Designing an antibody Fv against a NifU N-terminal domain protein

The target is the NIF system FeS cluster assembly NifU N-terminal domain-containing protein from Clostridiaceae: MATVPEKLAAYAKMENIMPPDAQCTGCVQGDDRLVILGFKTERKLITEIGYLSSDAKLPILHACMNALCELMKGKAVVTAGLPQRNAIAKLLSDNGTLSEADQSFAIMAELALNYAVCDYASRCKE

The starting Fv, with VH and VL each numbered sequentially, is: VH: QVQLQQSGAELMKPGASVKISCKATGYDIRYRYTEWVKQRPGHGLEWIGEILPGVGSTNYNEKFKGKATFTADTSSNTAYMQLSSLTSEDSAVYYCARSRNSSYSIIDYWGQGTSVTVSS VL: DIKMTQSPSSMYASLGERVTITCKASQDIDDYLSWFQQKPGKSPKTLIYRADKLLDGVPSRFSGSGSGQDYSLTISSLEYEDMGIYYCLQSYGEPDTFGSGTKLEIK

Here is the predicted structure of the unmutated complex.
Amino acid sequence: MATVPEKLAAYAKMENIMPPDAQCTGCVQGDDRLVILGFKTERKLITEIGYLSSDAKLPILHACMNALCELMKGKAVVTAGLPQRNAIAKLLSDNGTLSEADQSFAIMAELALNYAVCDYASRCKE
Amino acid sequence: QVQLQQSGAELMKPGASVKISCKATGYDIRYRYTEWVKQRPGHGLEWIGEILPGVGSTNYNEKFKGKATFTADTSSNTAYMQLSSLTSEDSAVYYCARSRNSSYSIIDYWGQGTSVTVSS
Amino acid sequence: DIKMTQSPSSMYASLGERVTITCKASQDIDDYLSWFQQKPGKSPKTLIYRADKLLDGVPSRFSGSGSGQDYSLTISSLEYEDMGIYYCLQSYGEPDTFGSGTKLEIK
């Protein structure tokens, strides 16, 4: 079994629980995995952000989701719409890169956020 | 004021099934795991498994696959565990509990327990 | 399954005494270790999570320590209300597994 890096382990232990009253949500499903990310805003800034995952004990998934949540707290929604996968990888590695397998989870986290931002944009057009 | 209220004690015959309820107040069961734990006198505590209704996920201890089945009714904020094909080995106190987060389950609140007794 | 070896199985201690209870995991569990207290006739109560983090409302005389495979629960000054059975739980590996318990009695 591969050893989880110390940075990855620290992020996997964070507690970014999806807000029950989240205004905007994004859902990603693949390979029998389901991830839902949700956030709340005030004045176009993300004030609360969290996620749900069908996998309880998959360190890389939880580390990527938590790293993304930490990056997005206090950020403008427009910033959240920008690519985040490399910023996630920077937080979780010593050299700023993840393996191809691990990077797929950073991409999954980014996709969940992108869908939530799309949800935000559709609500604003109303 | 998080509270988990379980259904009452059950006296059952071998071969029957029983369904234990766990009604949560003070939080929404969609967003946190509900854990199920078995306690037999002299055998300590055993983790049965967990359910996260918001994503439709269940995880079972292999020992209890085929014995325990988890469901939830989010409209009544109630989780359920059904035990099938009861034997004397199933006589125990069963707890539901809340996980503090949605990963690496960390129990923070416990139900009061439901005693199940399987008679001969 | 990850085996949790808890010791001692029972003990007597005096009021005001420092009490230490240990759990050893069969592999590294990366601090995914909780401590519970169960008083007679009641459900368990969580004291400590992630090895050393005290739940809100739990008295500060309780503390957790350890890493890797070796973990301890310490009561700095024993009080009458601390009587009961103490359990550890690892949640690093599936299935989650409990220690066998430590019965703490006060002389």
């Amino acid at each position: 079994m591969a050893t989880v890096p110390e940075k990855l382990a620290a992020y996997a232990k964070m507690e970014n629980i999806m807000p029950p009253d989240a205004q905007c949500t994004g859902c990603v499903q693949g390979d029998d995995r389901l991830v839902i990310l949700g956030f709340k805003t005030e004045r176009k800034l993300i004030t609360e952000i969290g996620y749900l995952s069908s996998d309880a004990k998959l360190p890389i998934l939880h580390a990527c989701m938590n790293a993304l949540c930490e990056l997005m707290k206090g950020k403008a929604v427009v910033t959240a719409g920008l690519p985040q996968r490399n910023a996630i990888a920077k937080l979780l590695s010593d050299n700023g890169t993840l393996s191809e397998a691990d990077q797929s989870f950073a991409i999954m986290a980014e996709l969940a956020l992108n869908y939530a931002v799309c949800d935000y944009a559709s609500r604003c057009k109303e | 004021q998080v509270q988990l209220q379980q259904s009452g004690a059950e006296l059952m015959k071998p071969g029957a099934s029983v369904k234990i309820s766990c009604k949560a107040t003070g939080y929404d069961i969609r967003y946190r795991y509900t854990e199920w734990v078995k306690q037999r006198p002299g055998h300590g505590l055993e983790w049965i498994g967990e359910i996260l209704p918001g994503v439709g996920s269940t995880n079972y201890n292999e020992k209890f696959k085929g014995k325990a089945t988890f469901t939830a009714d989010t409209s009544s904020n109630t989780a359920y565990m059904q035990l099938s094909s009861l034997t004397s080995e199933d006589s125990a106190v069963y707890y539901c509990a809340r996980s503090r987060n949605s990963s690496y389950s960390i129990i923070d609140y416990w139900g009061q327990g439901t005693s199940v007794t399987v008679s001969s | 399954d990850i085996k949790m070896t808890q010791s001692p199985s029972s003990m007597y201690a005096s009021l005001g005494e420092r009490v230490t209870i240990t759990c050893k995991a069969s592999q590294d569990i990366d601090d995914y270790l909780s401590w519970f207290q169960q008083k007679p006739g009641k459900s368990p109560k969580t004291l400590i999570y992630r090895a050393d983090k005290l739940l809100d409302g739990v008295p500060s005389r309780f503390s957790g320590s350890g890493s890797g495979q070796d973990y301890s629960l310490t009561i700095s000054s024993l009080e009458y209300e601390d009587m009961g059975i103490y359990y550890c739980l690892q949640s690093y590996g599936e299935p989650d597994t409990f220690g066998s318990g430590t019965k703490l009695e006060i002389k």

Every structure and binding outcome here is a prediction, and nothing has been measured.

Do VH Glu50Asp and VL Tyr32Arg leave binding unchanged from the starting design, our first incumbent? No, predicted binding goes down sharply. VL Tyr32 in CDR-L1 rests against target Lys13, whereas arginine only grazes Ala12 and Lys13, perhaps because like charges repel. The shorter VH Asp50 loses a faint contact with target Ala56, so either change could contribute.

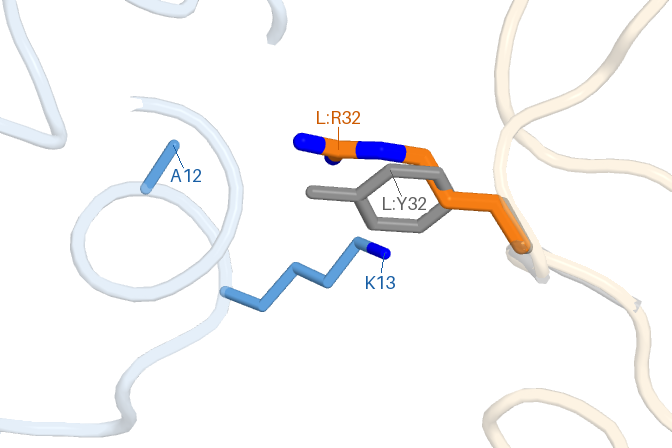
VL Tyr32Arg beside target Ala12 and Lys13, with the old side chain gray, the new one orange and target residues blue. The close-ups each come from a single predicted structure, whose polar contacts are dashed; the text counts only contacts that most of the models share.

Compared with the incumbent, do VH Val55Leu and VH Ser57Ala improve binding? Yes, predicted binding improves, and both are carried forward. In CDR-H2, Leu55 keeps valine's contacts with target Leu34, Ile36, Leu52 and Ser54 and adds Ser53, plausibly filling this largely hydrophobic strand surface better. VH Ala57 gives up a hydrogen bond to the target's Ser54 backbone, while VH Tyr33 gains bonds to the Ser53 and Ser54 backbones.

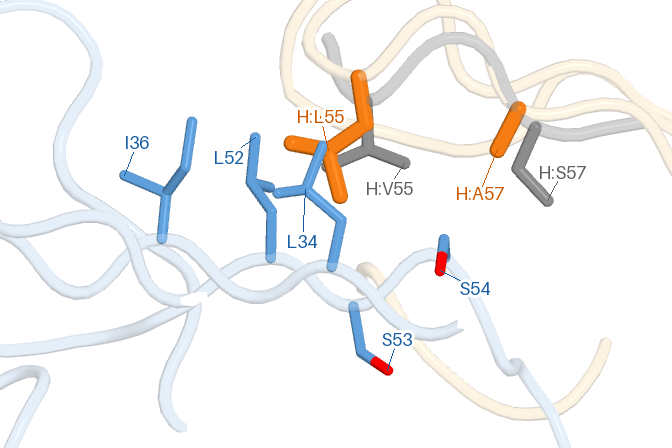
VH Val55Leu and Ser57Ala with target Leu34, Ile36, Leu52, Ser53 and Ser54.

Do VH Arg32Tyr, VH Ser102Asn and VL Gly93Tyr disrupt association with the target? No, predicted association is promoted, and this becomes the incumbent. In CDR-H1, Tyr32 lies against target Ile17, a nonpolar partner that arginine only brushes. In CDR-H3, Asn102 keeps serine's hydrogen bond to the target's Tyr51 backbone but loses contact with Leu52. VL position 93 stays marginal to target Lys57. The aromatic packing may help, though no change is tested alone.

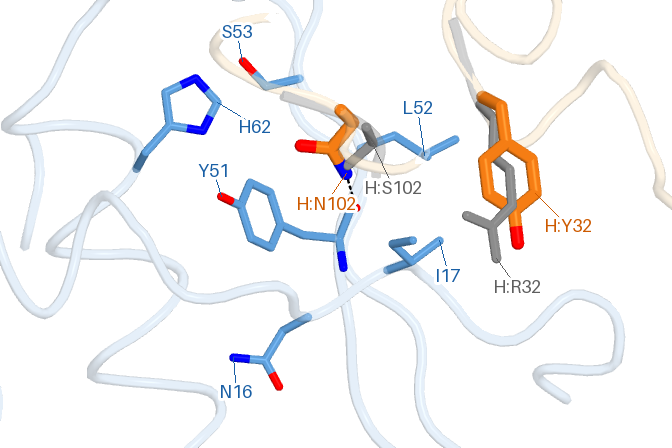
VH Ser102Asn and Arg32Tyr near target Ile17, Tyr51, Leu52 and Ser53.

Do VH Asn102Ile, VH Tyr104Trp and VL Ser91Glu leave binding unchanged? No, predicted binding falls far below the incumbent's. VH Ile102 touches target Glu15, Ile17 and Tyr51, but its nonpolar side chain cannot hydrogen-bond. VH Trp104 loses tyrosine's bonds to the target's Ala56 and Leu58 backbones and its packing on Lys57, Pro59 and His62. A new bond from the VL Glu91 backbone to target Lys57 apparently cannot compensate.

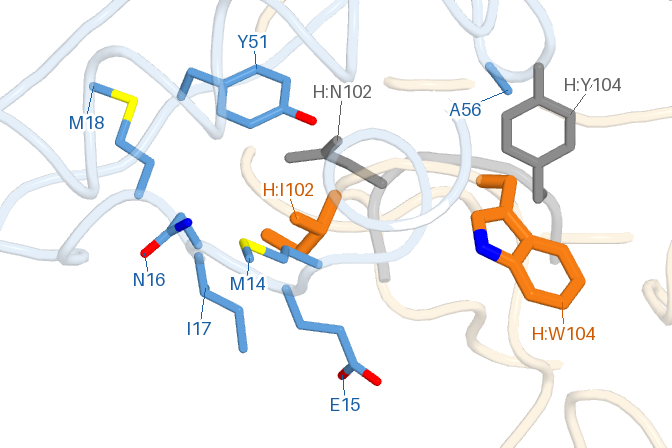
VH Asn102Ile and Tyr104Trp near target Glu15, Ile17, Tyr51 and Ala56.

Is binding better than the incumbent's with VH Ser103Phe and VL Tyr32Phe? No, it is predicted to decline steeply. VH Ser103 sits against target His62, whereas phenylalanine leaves it and just skims Lys13. Neighbouring VH Tyr104 loses its hold on target Leu58 and Pro59. VL Phe32 still packs against target Lys13, so the contacts cast more suspicion on the change in CDR-H3.

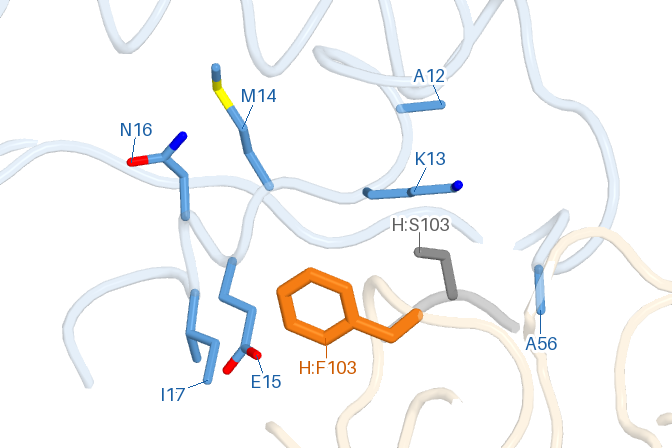
VH Ser103Phe near target residues Ala12 through Ile17 and Ala56.

Do VH Tyr31Val, VH Leu52Val and VL Tyr92Trp disrupt association? Yes, the model has it badly disrupted. VH Tyr31 spans target Met18, Pro20 and Leu52 and hydrogen-bonds to the Pro20 backbone, while the small valine keeps only the Pro20 packing. VH Val52 still meets target Leu52, and VL Trp92 gains packing on target Met1, Val4 and Pro59. The salt bridge from VH Arg100 to target Glu15 also disappears.

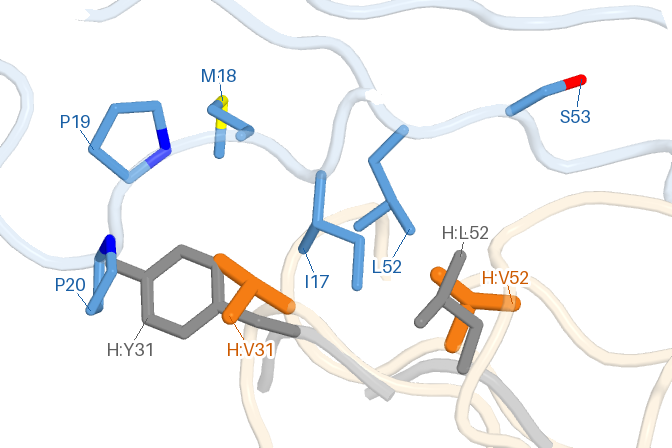
VH Tyr31Val and Leu52Val near target Met18, Pro20 and Leu52.

Do VH Leu52Met and VL Tyr93Glu leave binding unchanged? No, computed binding goes down a long way. Methionine meets target Leu52 as leucine does, and VL position 93 remains at the fringe of target Lys57. VH Tyr104 loses its bond to the target's Leu58 backbone, but the contacts do little to explain so large a drop.

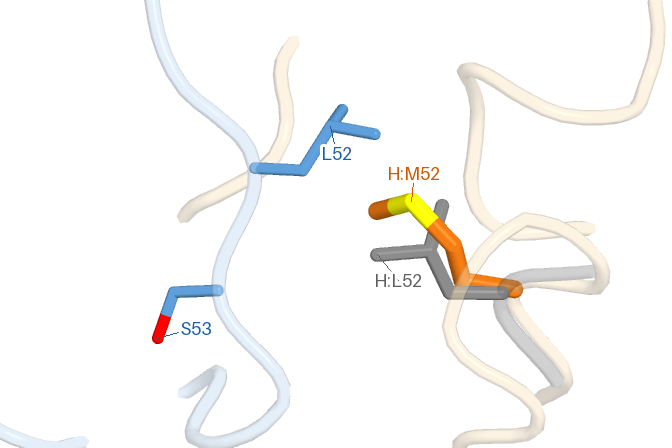
VH Leu52Met beside target Leu52 and Ser53.

Against the incumbent, do VH Asn102Ser and VL Tyr92Val improve binding? No, predicted binding declines greatly. VH Ser102 makes only glancing contacts, without the bond to the target's Tyr51 backbone, and VL Val92 loses a light touch on target Pro59. Serine does make that bond in an earlier incumbent, so its effect seems to depend on the surrounding residues.

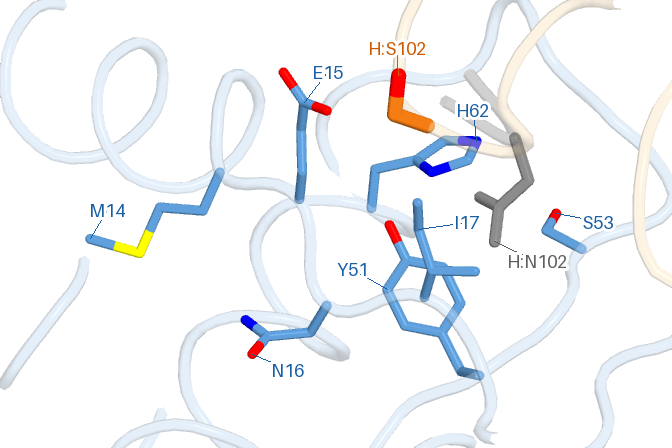
VH Asn102Ser near target Met14, Glu15, Tyr51 and His62.

Do VH Leu55Arg and VL Asp31Tyr disrupt association? Yes, predicted association suffers severely, and the model finds no reliable placement for the Fv. New contacts therefore cannot be read. VL Asp31 only brushes target Lys13 in the incumbent, whereas VH Leu55 lies on target Leu34, Ile36 and Leu52, where a charge would probably be costly to bury.

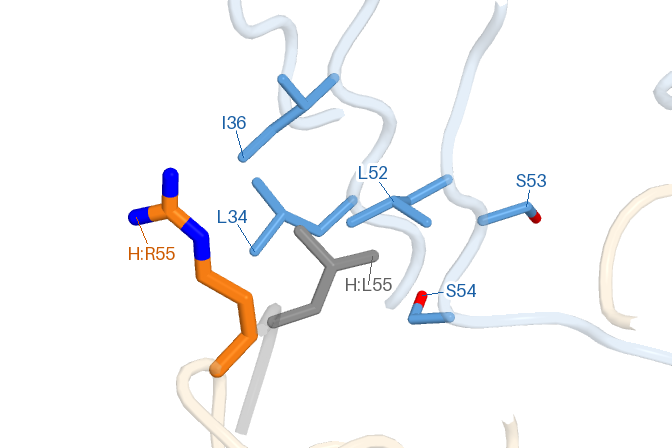
VH Leu55Arg, laid onto the incumbent's pose, with target Leu34, Ile36, Leu52, Ser53 and Ser54.

Do VH Tyr31Trp, VL Tyr32Ser and VL Ser91Gly leave binding unchanged? No, expected binding goes down heavily. VH Trp31 covers the same target residues as tyrosine but lacks its hydroxyl and loses the bond to the Pro20 backbone. VL Ser32 no longer holds target Lys13, and VH Tyr104 shifts toward that lysine, away from Lys57 and Pro59. The VL Gly91 backbone bonds to target Lys57, seemingly too little in return.

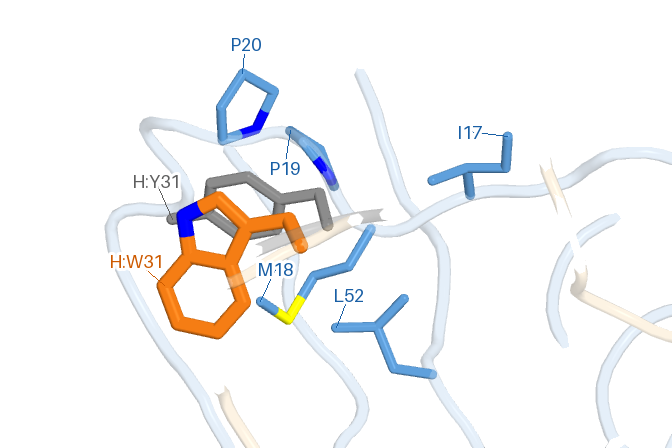
VH Tyr31Trp with target Ile17, Met18, Pro19, Pro20 and Leu52.

Do VH Leu52Ala, VH Ser105Thr and VL Asp96Asn improve on the incumbent? No, predicted binding is much weaker. VH Ala52 scarcely reaches target Leu52, and VH Thr105 loses a slight contact with target Lys57. Neutral VL Asn96 gives up aspartate's salt bridge to that lysine. CDR-H1 also rearranges, with VH Tyr31 leaving target Pro20, so several losses may add up.

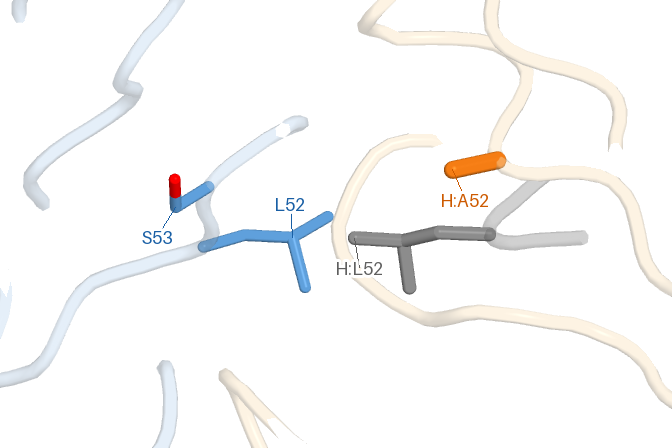
VH Leu52Ala beside target Leu52 and Ser53.

Do VH Tyr33Pro and VL Asp96Asn disrupt association? Yes, strongly, according to the prediction. Proline has no hydrogen-bond donor, and it loses both tyrosine's bonds to the target's Ser53 and Ser54 backbones and its packing on Ala56. VL Asn96 manages a hydrogen bond to target Lys57 in place of the salt bridge. The backbone bond between VH Tyr104 and target Ala56 goes too.

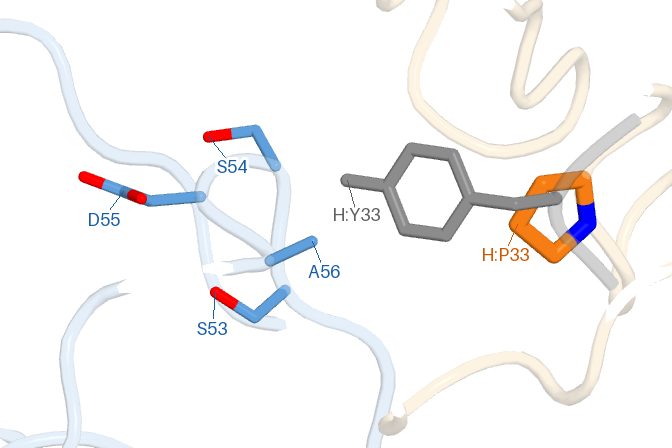
VH Tyr33Pro beside target Ser53, Ser54, Asp55 and Ala56.

Do VH Tyr33Trp and VH Ser103Asp leave binding unchanged? No, modelled binding drops steeply. VH Trp33 lies against target Ser54 and Ala56 but makes neither of tyrosine's hydrogen bonds, suggesting that a ring alone is not enough. VH Asp103 stays on target His62, while VH Asn102 loses its bond to the target's Tyr51 backbone.

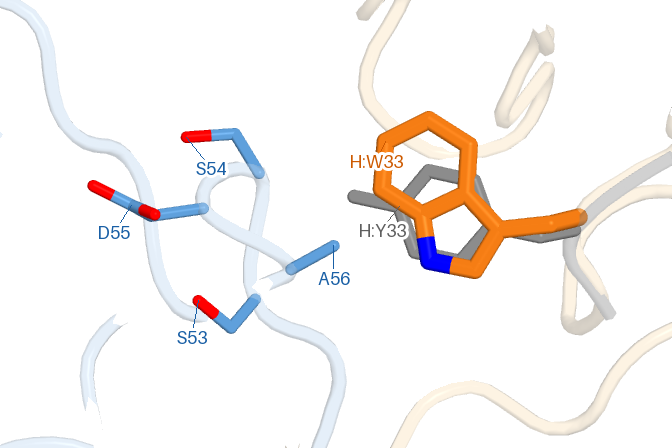
VH Tyr33Trp beside target Ser53, Ser54, Asp55 and Ala56.

Is binding improved over the incumbent with VH Leu55Phe and VH Ser105Asp? No, a large decline is predicted. VH Phe55 touches the same target residues as leucine, and VH Asp105 even gains a salt bridge to target Lys57. However, VH Tyr31 loses its bond to target Pro20, and VH Tyr104 slips off Leu58 and Pro59. Either change might be nudging the loops out of position.

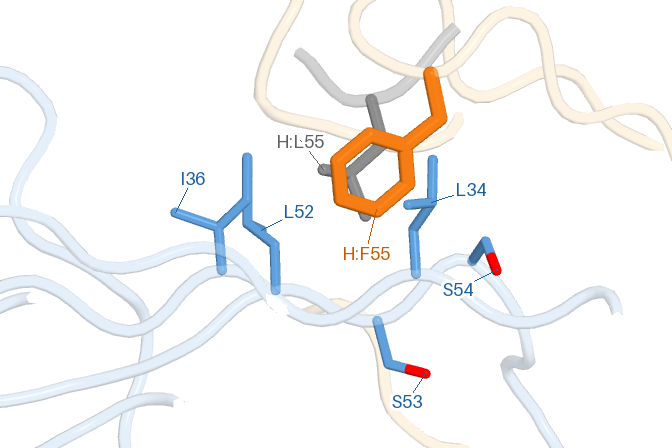
VH Leu55Phe with target Leu34, Ile36, Leu52, Ser53 and Ser54.

Do VH Tyr104Gly and VH Ile107Leu disrupt association? No, predicted association is promoted, and both are kept. VH Gly104 sheds tyrosine's contacts with target Lys57, Leu58, Pro59 and His62 but preserves the backbone bond to Ala56. VH Asn59 and Asn102 gain bonds to the target's Ser54 and Ser53 backbones, respectively. VH position 107 has no stable contact before or after. Glycine may let CDR-H3 settle better, though Leu107 could act indirectly. The Leu58 bond, missing from many weaker designs, thus appears dispensable.

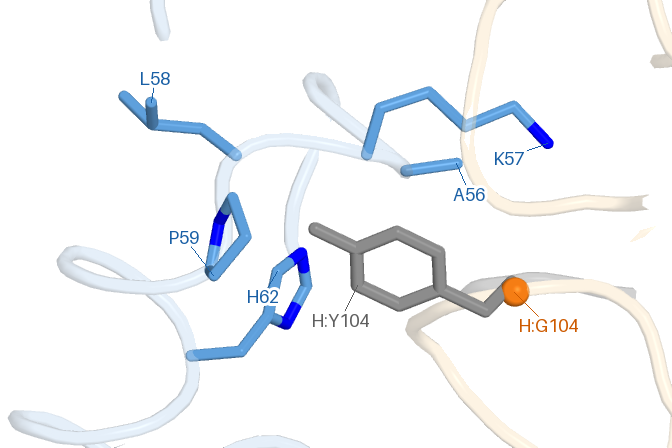
VH Tyr104Gly with target Ala56, Lys57, Leu58, Pro59 and His62.

This design is the best overall, with a confidently modelled interface and far better predicted binding than the start. It carries VH Arg32Tyr, Val55Leu, Ser57Ala, Ser102Asn, Tyr104Gly and Ile107Leu, plus VL Gly93Tyr.

Its sequence is: VH: QVQLQQSGAELMKPGASVKISCKATGYDIRYYYTEWVKQRPGHGLEWIGEILPGLGATNYNEKFKGKATFTADTSSNTAYMQLSSLTSEDSAVYYCARSRNNSGSILDYWGQGTSVTVSS VL: DIKMTQSPSSMYASLGERVTITCKASQDIDDYLSWFQQKPGKSPKTLIYRADKLLDGVPSRFSGSGSGQDYSLTISSLEYEDMGIYYCLQSYYEPDTFGSGTKLEIK

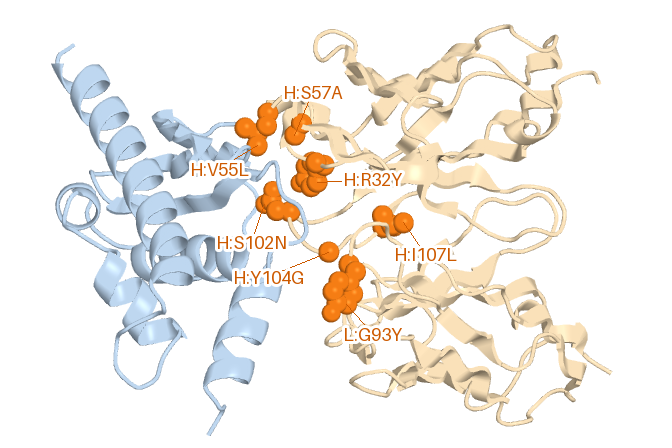
The final complex, with the target pale blue, the binder pale orange and side chains that differ from the start as orange spheres.

What does this target want from a binder? Since changes always come in groups, preferences at single positions remain inferences. The predictions favor aliphatic cover for target Leu34, Ile36 and Leu52, with leucine at VH 55 and leucine retained at VH 52. They favor tyrosines at VH 31 and 32 over the target's Ile17 to Pro20 loop. They also favor hydrogen bonds to the target backbone at Tyr51, Ser53, Ser54 and Ala56, supplied by VH Tyr33, Asn59, Asn102 and the main chain of Gly104, with a small serine at VH 103 beside target His62.

The favored design also pairs charges: VH Arg100 with target Glu15, VL Asp96 with target Lys57, and VL Asp30 with target Lys13, against which VL Tyr32 packs. The predictions argue against arginine or phenylalanine at VH 55, bulky rings at VH 103, tryptophan at VH 104, replacing the tyrosines at VH 31, VH 33 or VL 32, and neutralizing VL Asp96.